Interviewer: The target is a Lar family restriction alleviation protein from Actinomycetes: MTNNKGGLHCRVCGLLQSEPPWGEDGKDPSYEICDCCGVEFGYEDATPAGVVRARKKWRESGYRWVESSARPEGWDPAEQLQYAWHVDGLEAE

The starting antibody Fv, numbered sequentially along each chain, is: VH: QVQLVQSGAEVKKPGASVKVSCKAFGYTFTLYFIHWVRQAPGQGLEWVGWILTLSGNTNYAQKFQGRVTMTRDTSISTAYMELSRLRSDDTAVYYCARLNESILGLDIWGQGTMVTVSS VL: DIQMTQSPSSVSASVGDRVTIACRASESIRDRLNWYQQRPGKAPQLLIYAASDLQSGVPSRFSGSGSGTDFTLTINSLQPEDFATYYCQQEFRATATFGGGTKLEIK

In silico complex, binder last:
């Protein structure tokens, strides 16, 4: 299990990015859109509630890719989610 | 109980600056964005920008780039918007509003601050 | 730049009528569309988020639909308290552009 703050993975779905979604120190978001879950880095994933919301919507879509042409052969969402933020949340109450 | 309370009305001359405050009550200030939205008399809503209160990151509408500065003081749960080089068409009610990322909506609004720019 | 076009600019209707308000985005905003109600002299209030989800406490006579570029707010069985101005607003590309508003007047 990996909590990737300031790393190369989408906080929501765990997809590896070519550049860090929140910059090298976790404070400079790119505002790019994840090809997989469609989250907007810096605006939709800025708080634990945002990550929870975006992940829930992505899960309910059946883990669909926004950019389906970018999906690798044999892709497994459970493997990818290991690199996402593991937010235990305000919503657990 | 959850509310945003803004500073009082301002009357300014062209060329001056104004700084409006927005104090949050009843929730954890650093878990939300604050947006600023204005409304000229008889006109619609116009987005000015937002600040992410935890980090201080901002994004401004292009129209206001170079004239607006948004800041916050997390120790007193207060956001600020400063607009410089005022002109008469900056006359408006200025609202702060909380963005709730769990719904991606502006779910709590301040009461508004009237800023009047006249010679 | 995402432009939000709202129509009509005003409408007059009677209590009990069904009213629809349209909002069009200049490019796809997926479901990142909110609706707000503003009563005279008051701050706006969130009605609908994510195109179709009702905010807590909003009566079920309000509904939203659409995705991509074309969105609709519907009020079924108009009530006297619905006399207000309505705004759509996009939440895409880290911006929050509003439509021009629709003033709803009760006859």
């Amino acid at each position: 299990m990996t909590n990737n703050k300031g790393g190369l993975h989408c906080r929501v779905c765990g997809l590896l990015q070519s550049e860090p979604p929140w910059g090298e120190d976790g404070k400079d978001p790119s505002y790019e859109i994840c090809d997989c879950c469609g989250v907007e880095f810096g605006y939709e994933d800025a708080t634990p509630a945002g990550v929870v919301r975006a992940r829930k919507k992505w899960r309910e879509s059946g883990y669909r890719w926004v950019e389906s042409s970018a999906r690798p052969e044999g892709w497994d969402p459970a493997e990818q989610l290991q690199y996402a933020w593991h937010v235990d949340g305000l919503e657990a109450e | 109980q959850v509310q945003l309370v803004q500073s009082g009305a301002e009357v300014k001359k062209p060329g001056a600056s104004v700084k409006v405050s927005c104090k949050a009550f009843g929730y954890t200030f650093t878990l939300y964005f604050i947006h600023w939205v204005r409304q000229a008399p008889g006109q619609g809503l116009e987005w000015v920008g937002w600040i992410l209160t935890l980090s201080g990151n901002t994004n401004y509408a292009q129209k206001f780039q170079g004239r607006v500065t948004m800041t916050r003081d997390t120790s007193i749960s207060t956001a600020y918007m400063e607009l410089s080089r005022l002109r008469s068409d900056d006359t408006a009610v200025y609202y702060c509003a909380r963005l709730n990322e769990s719904i991606l909506g502006l779910d709590i609004w301040g009461q508004g601050t009237m800023v009047t720019v006249s010679s | 730049d995402i432009q939000m076009t709202q129509s009509p600019s005003s409408v007059s209707a009677s209590v009990g009528d069904r009213v629809t308000i349209a909002c069009r985005a200049s490019e796809s905003i997926r479901d990142r569309l909110n609706w707000y109600q503003q009563r005279p002299g008051k701050a706006p209030q969130l009605l609908i988020y994510a195109a179709s989800d009702l905010q807590s406490g909003v009566p079920s006579r309000f509904s939203g639909s659409g995705s991509g570029t074309d969105f609709t707010l519907t009020i079924n069985s108009l009530q006297p308290e619905d006399f207000a101005t309505y705004y759509c607003q996009q939440e895409f590309r880290a911006t929050a552009t509003f439509g021009g508003g629709t003033k709803l007047e009760i006859k």

Designer: All structures and binding outcomes here are computed predictions, not measurements.

Interviewer: Would swapping the starting design for the VH E101S mutant improve binding?

Designer: No, it is predicted to be a lateral move. In CDR-H3, the glutamate rests against target E44, A46, T47 and G50 and hydrogen-bonds to the backbone from D45 to T47. Serine keeps only a hydrogen bond to the T47 side chain. New contacts elsewhere, including a salt bridge from VL R32 to target E40, may compensate. The starting design remains the reference, meaning the best so far and the base for the next change.

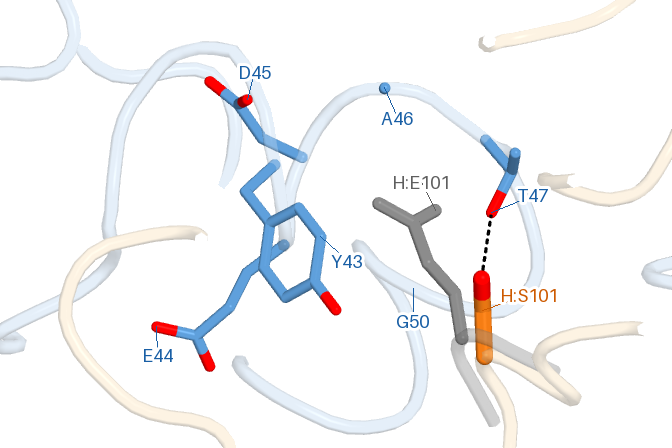
VH E101S is shown beside target Y43 to T47 and G50, with the old side chain gray, the new one orange and target residues blue. Here and below, any dashes link polar atoms that lie close in one sampled model; the text goes by what most predictions agree on, which may be fewer bonds.

Interviewer: Does VH E101D with VL R30I strengthen, weaken or preserve binding?

Designer: It weakens it greatly, by this estimate. In the reference, VH E101 holds the backbone of target D45 to T47, while VL R30 in CDR-L1 hydrogen-bonds to the backbone of target G38. Aspartate may fall short, and isoleucine has no polar side chain to offer. But the mutant cannot be placed reliably on the target, so these are guesses, and neither change can be singled out.

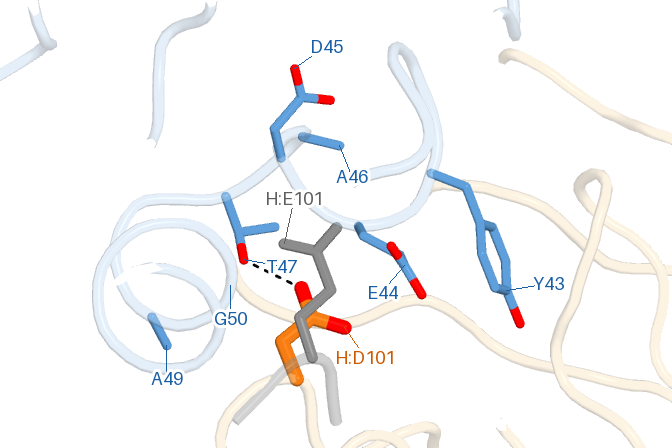
VH E101D is shown with target Y43 to T47, A49 and G50.

Interviewer: For VH W50F with VL R93Y, which way does binding move?

Designer: Neither way, in the prediction, so the reference stays. The CDR-H2 tryptophan lies against target Y31 and Y43, whereas the smaller phenylalanine reaches only Y43. In CDR-L3, VL 93 bonds to target E40 through its backbone, which tyrosine does too. VH N57 gains contact with target P29, and VH L104 with Y43, perhaps offsetting the smaller ring.

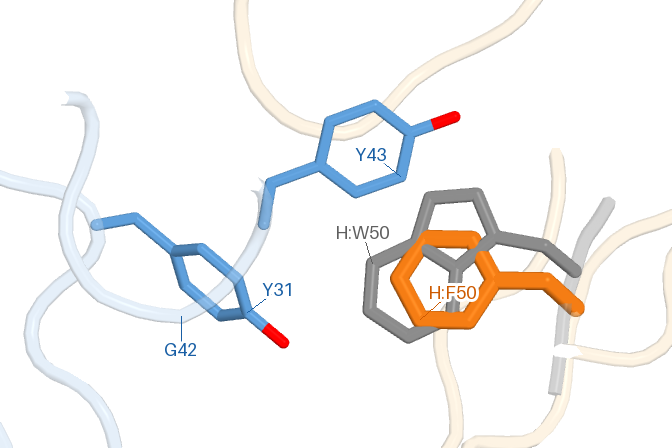
VH W50F is shown with target Y31, G42 and Y43.

Interviewer: How does VL R32K affect affinity?

Designer: Predicted affinity increases, and this mutant becomes the reference. Like the arginine, this CDR-L1 lysine forms a salt bridge with target E44 while sitting near the positive charge of target R53. Meanwhile, VH L104 trades contact with target R53 for Y43. Lysine's compact charged tip may fit better between the opposing charges, although such similar contacts do not really explain the gain.

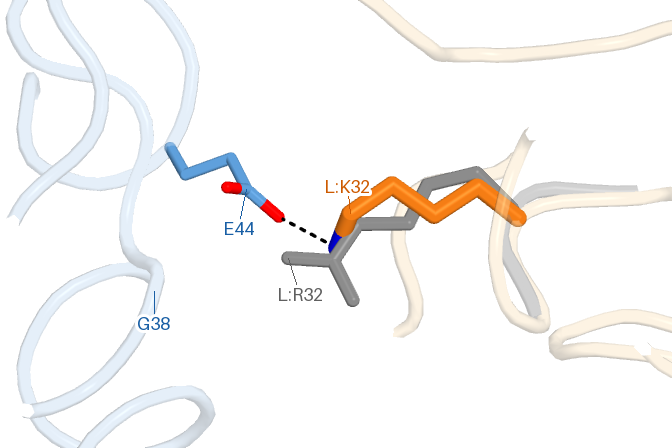
VL R32K is shown with target G38 and E44.

Interviewer: Is there any cause for concern in VH S102W with VL A94L?

Designer: Yes, binding is predicted to worsen. The CDR-H3 serine only grazes target A49 and R53, while tryptophan settles against A49, V52 and L90. The CDR-L3 leucine keeps alanine's contacts with target E40 and Y43 and adds Y31. However, VH E101 loses its hold on target A46, and VH L104 leaves Y43. The added bulk may disturb contacts worth more than those it creates.

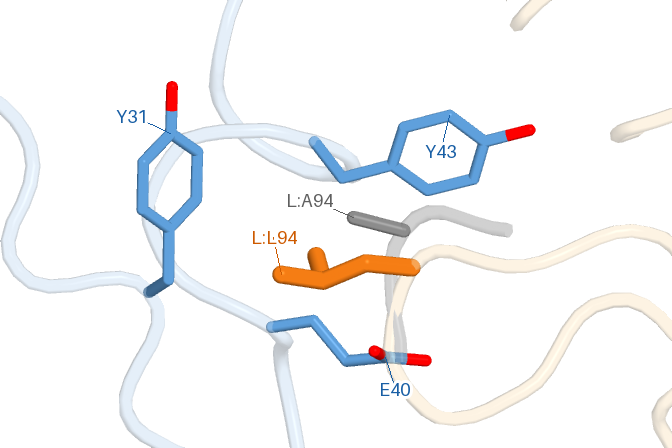
VL A94L is shown with target Y31, E40 and Y43.

Interviewer: What is the effect of VL R93G?

Designer: Negative, and strongly so in the prediction. The backbone hydrogen bond to target E40 survives, so the contacts do not account for the drop. Glycine allows a backbone much more freedom and may make CDR-L3 harder to hold in its binding shape. That would fit with tyrosine being tolerated here in the earlier pair.

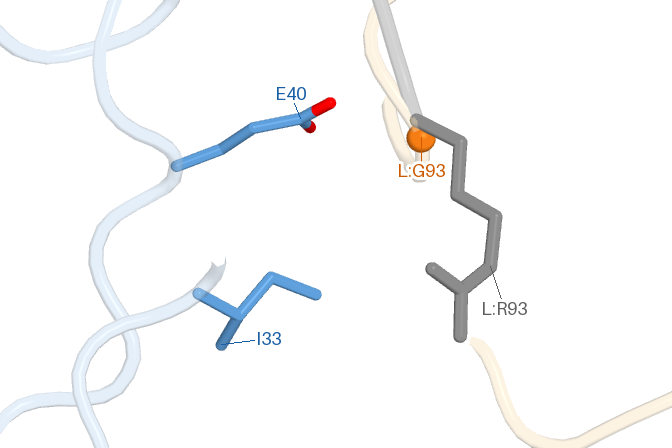
VL R93G is shown with target I33 and E40.

Interviewer: Would replacing the reference with the VL F92L mutant be an improvement?

Designer: No, it is a predicted setback. The CDR-L3 phenylalanine sits against I33 on a target strand, while leucine only brushes I33 and E40. Both side chains are hydrophobic, so the ring's reach and broad face probably matter for covering that isoleucine.

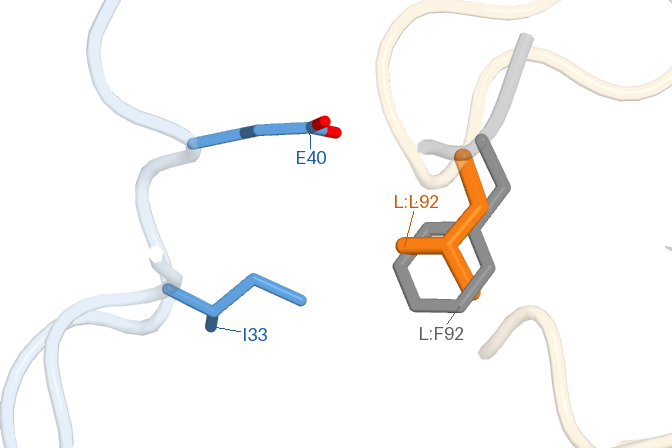
VL F92L is shown with target I33 and E40.

Interviewer: What is your best estimate for VH S102R with VL D31P: stronger, weaker or unchanged?

Designer: Weaker, by this estimate. Like the serine, arginine at VH 102 makes only glancing contact around target A49 and R53. Proline in CDR-L1 removes the aspartate's salt bridge to target K57 and makes no lasting contact of its own. A new bridge from VL K32 to target E40 is apparently not enough. The cost could come from the lost charge pair, a constrained loop, or positive charge near target R53.

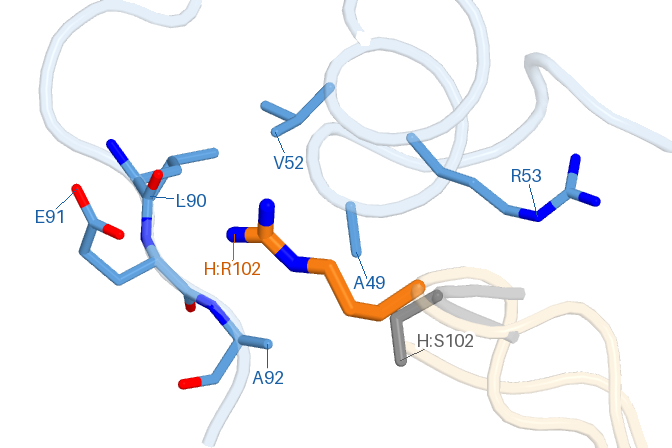
VH S102R is shown with target A49, V52, R53 and L90 to A92.

Interviewer: In which direction, if any, does VH W50L with VL D31Y take binding?

Designer: Steeply downward, according to the prediction. No trustworthy arrangement of the complex emerges, so I can reason only from the reference. Leucine removes the aromatic surface that VH W50 presents to target Y31 and Y43, and tyrosine removes the charge that VL D31 pairs with target K57. Either loss, or both, could be responsible.

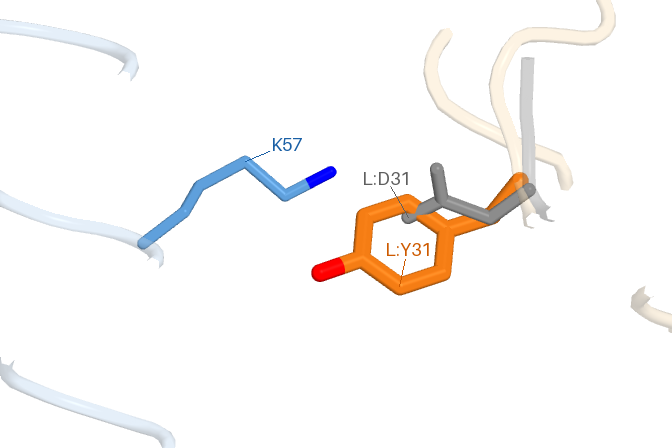
VL D31Y is shown near target K57, with the mutant laid onto the reference's pose.

Interviewer: How do you evaluate the effect of VH F33H on affinity?

Designer: Computed affinity decreases sharply. The CDR-H1 phenylalanine nestles against target Y43 and A46. Histidine exchanges that packing for a hydrogen bond to the Y43 backbone, and VH L52 also loses touch with A46. This patch seems to need nonpolar cover, for which a smaller, polar ring is a poor substitute even when it finds a partner.

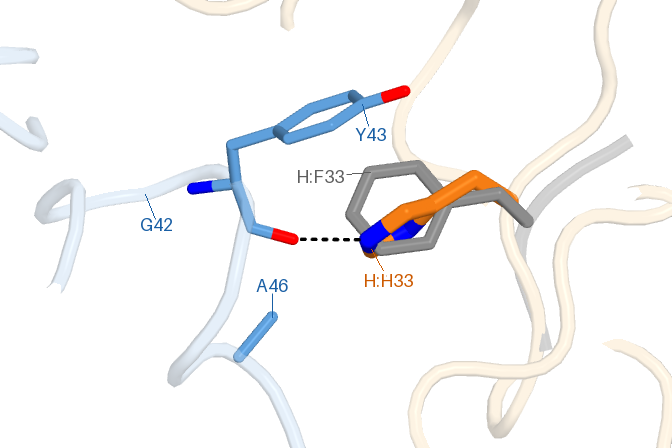
VH F33H is shown with target G42, Y43 and A46.

Interviewer: Should I worry about VL E91M, or welcome it?

Designer: Worry, since binding is expected to worsen. The CDR-L3 glutamate both hydrogen-bonds to target Y43 and leans on it, while methionine hardly meets it. VH H35 also loses its hydrogen bond to that tyrosine, and VH L99 and L104 lose their packing against it. New contacts from VL R30 and T95 do not make up the difference. I infer that the glutamate helps position target Y43 between the antibody chains.

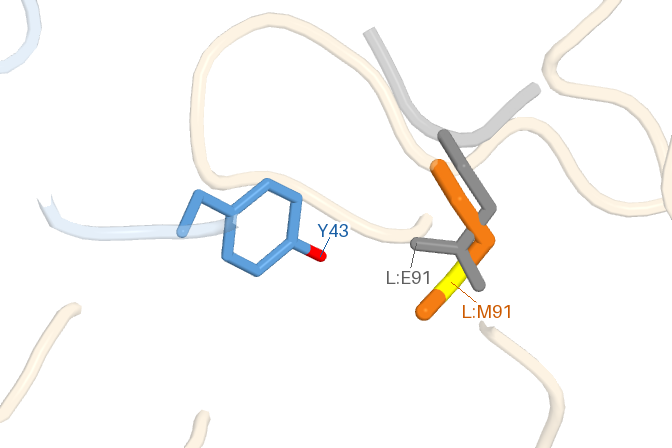
VL E91M is shown with target Y43.

Interviewer: Briefly, what is the effect of VH S102R with VH L104F?

Designer: Negative, as modelled. Phenylalanine keeps leucine's contacts with target Y43 and E44 and adds R53. Arginine sits against target A49, which serine only skims, and the backbones of VH 102 and 103 bond to target R53. Yet VH E101 loses its packing against target E44 and its bond to A46, and VH L52 also leaves A46. As with the VH S102W pair, gains along the target helix may come at the expense of the adjoining loop.

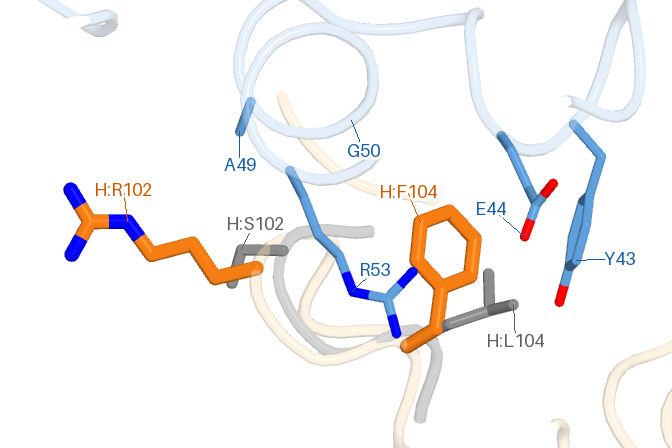
VH L104F and VH S102R are shown with target Y43, E44, A49, G50 and R53.

Interviewer: Would moving to VH S55N with VH N100D improve on the reference?

Designer: Yes, it is a predicted improvement, and both changes join VL R32K in the reference. Neither original residue has a persistent target contact. The new CDR-H2 asparagine lightly touches target W22 and K27, while the CDR-H3 aspartate still makes no stable contact. The contacts leave the gain largely unexplained. Loop shape or longer-range electrostatics might contribute, but neither change can take the credit alone.

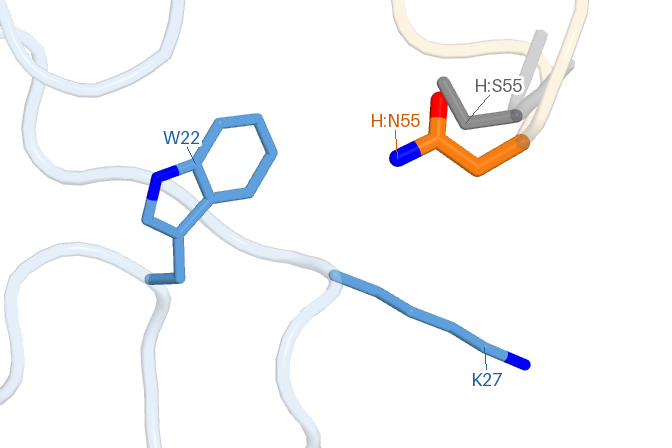
VH S55N is shown with target W22 and K27.

Interviewer: Do you expect VH T58H with VL T95N to strengthen, weaken or preserve binding?

Designer: The estimate is that they weaken it. VH 58 in CDR-H2 does not engage the target as either residue. In CDR-L3, asparagine loses threonine's faint contact with target Y43, while elsewhere VL R30 gains packing against target G38. That says little about the cause, which may be an indirect effect on the loops.

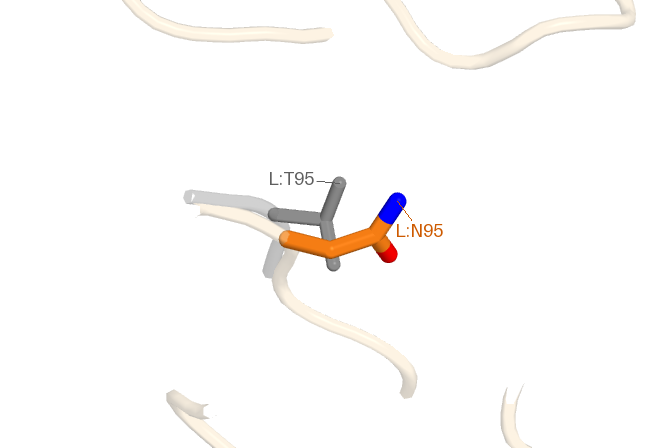
VL T95N is shown with no target residue close enough to be drawn.

Interviewer: For VL E91Y with VL F92L, which way does binding go?

Designer: Predicted binding goes far downward. Tyrosine lies against target Y43 but lacks the glutamate's hydrogen bond to it, and leucine again gives up the ring's close fit against target I33. VL F92L alone causes a smaller drop on the earlier reference, which suggests that VL E91Y adds to the harm. That agrees with VL E91M, where the same hydrogen bond disappears.

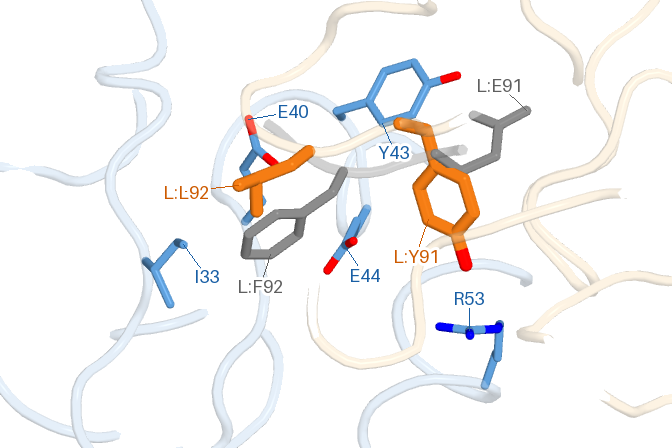
VL E91Y and VL F92L are shown with target I33, E40, Y43, E44 and R53.

Interviewer: Which design is best overall?

Designer: The one carrying VL R32K, VH S55N and VH N100D. It is predicted to bind far better than the start, with moderate confidence in the modelled interface. Its sequence is: VH: QVQLVQSGAEVKKPGASVKVSCKAFGYTFTLYFIHWVRQAPGQGLEWVGWILTLNGNTNYAQKFQGRVTMTRDTSISTAYMELSRLRSDDTAVYYCARLDESILGLDIWGQGTMVTVSS VL: DIQMTQSPSSVSASVGDRVTIACRASESIRDKLNWYQQRPGKAPQLLIYAASDLQSGVPSRFSGSGSGTDFTLTINSLQPEDFATYYCQQEFRATATFGGGTKLEIK

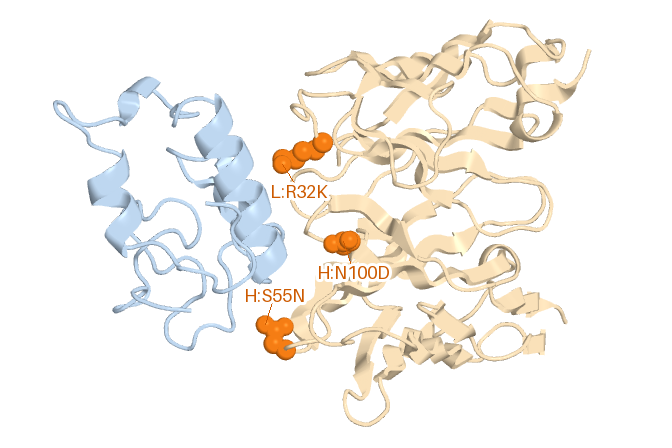
The final complex is shown with the target pale blue, the binder pale orange and the side chains that differ from the start as orange spheres.

Interviewer: What does this target want from a binder?

Designer: The predictions favor a pocket around target Y43, with nonpolar walls from VH F33, W50 and L99 and VL A94, and hydrogen bonds from VH H35 and VL E91. Beside it, they favor an aromatic VL 92 over target I33 and a residue other than glycine at VL 93, whose backbone meets target E40. VH E101 holds the target loop from E44 to T47, although serine is tolerated there.

In CDR-L1, they prefer lysine to arginine at VL 32, opposite target E44. An acidic VL 31 facing target K57 looks worth keeping, though that evidence comes only from paired changes. VH N55 and D100 are likewise supported only as a pair.

They argue against histidine at VH 33, against giving up the hydrogen bond at VL 91, and against combinations that put a large residue at VH 102. Extra contacts tend not to help predicted binding when they loosen the hold on target Y43 and A46.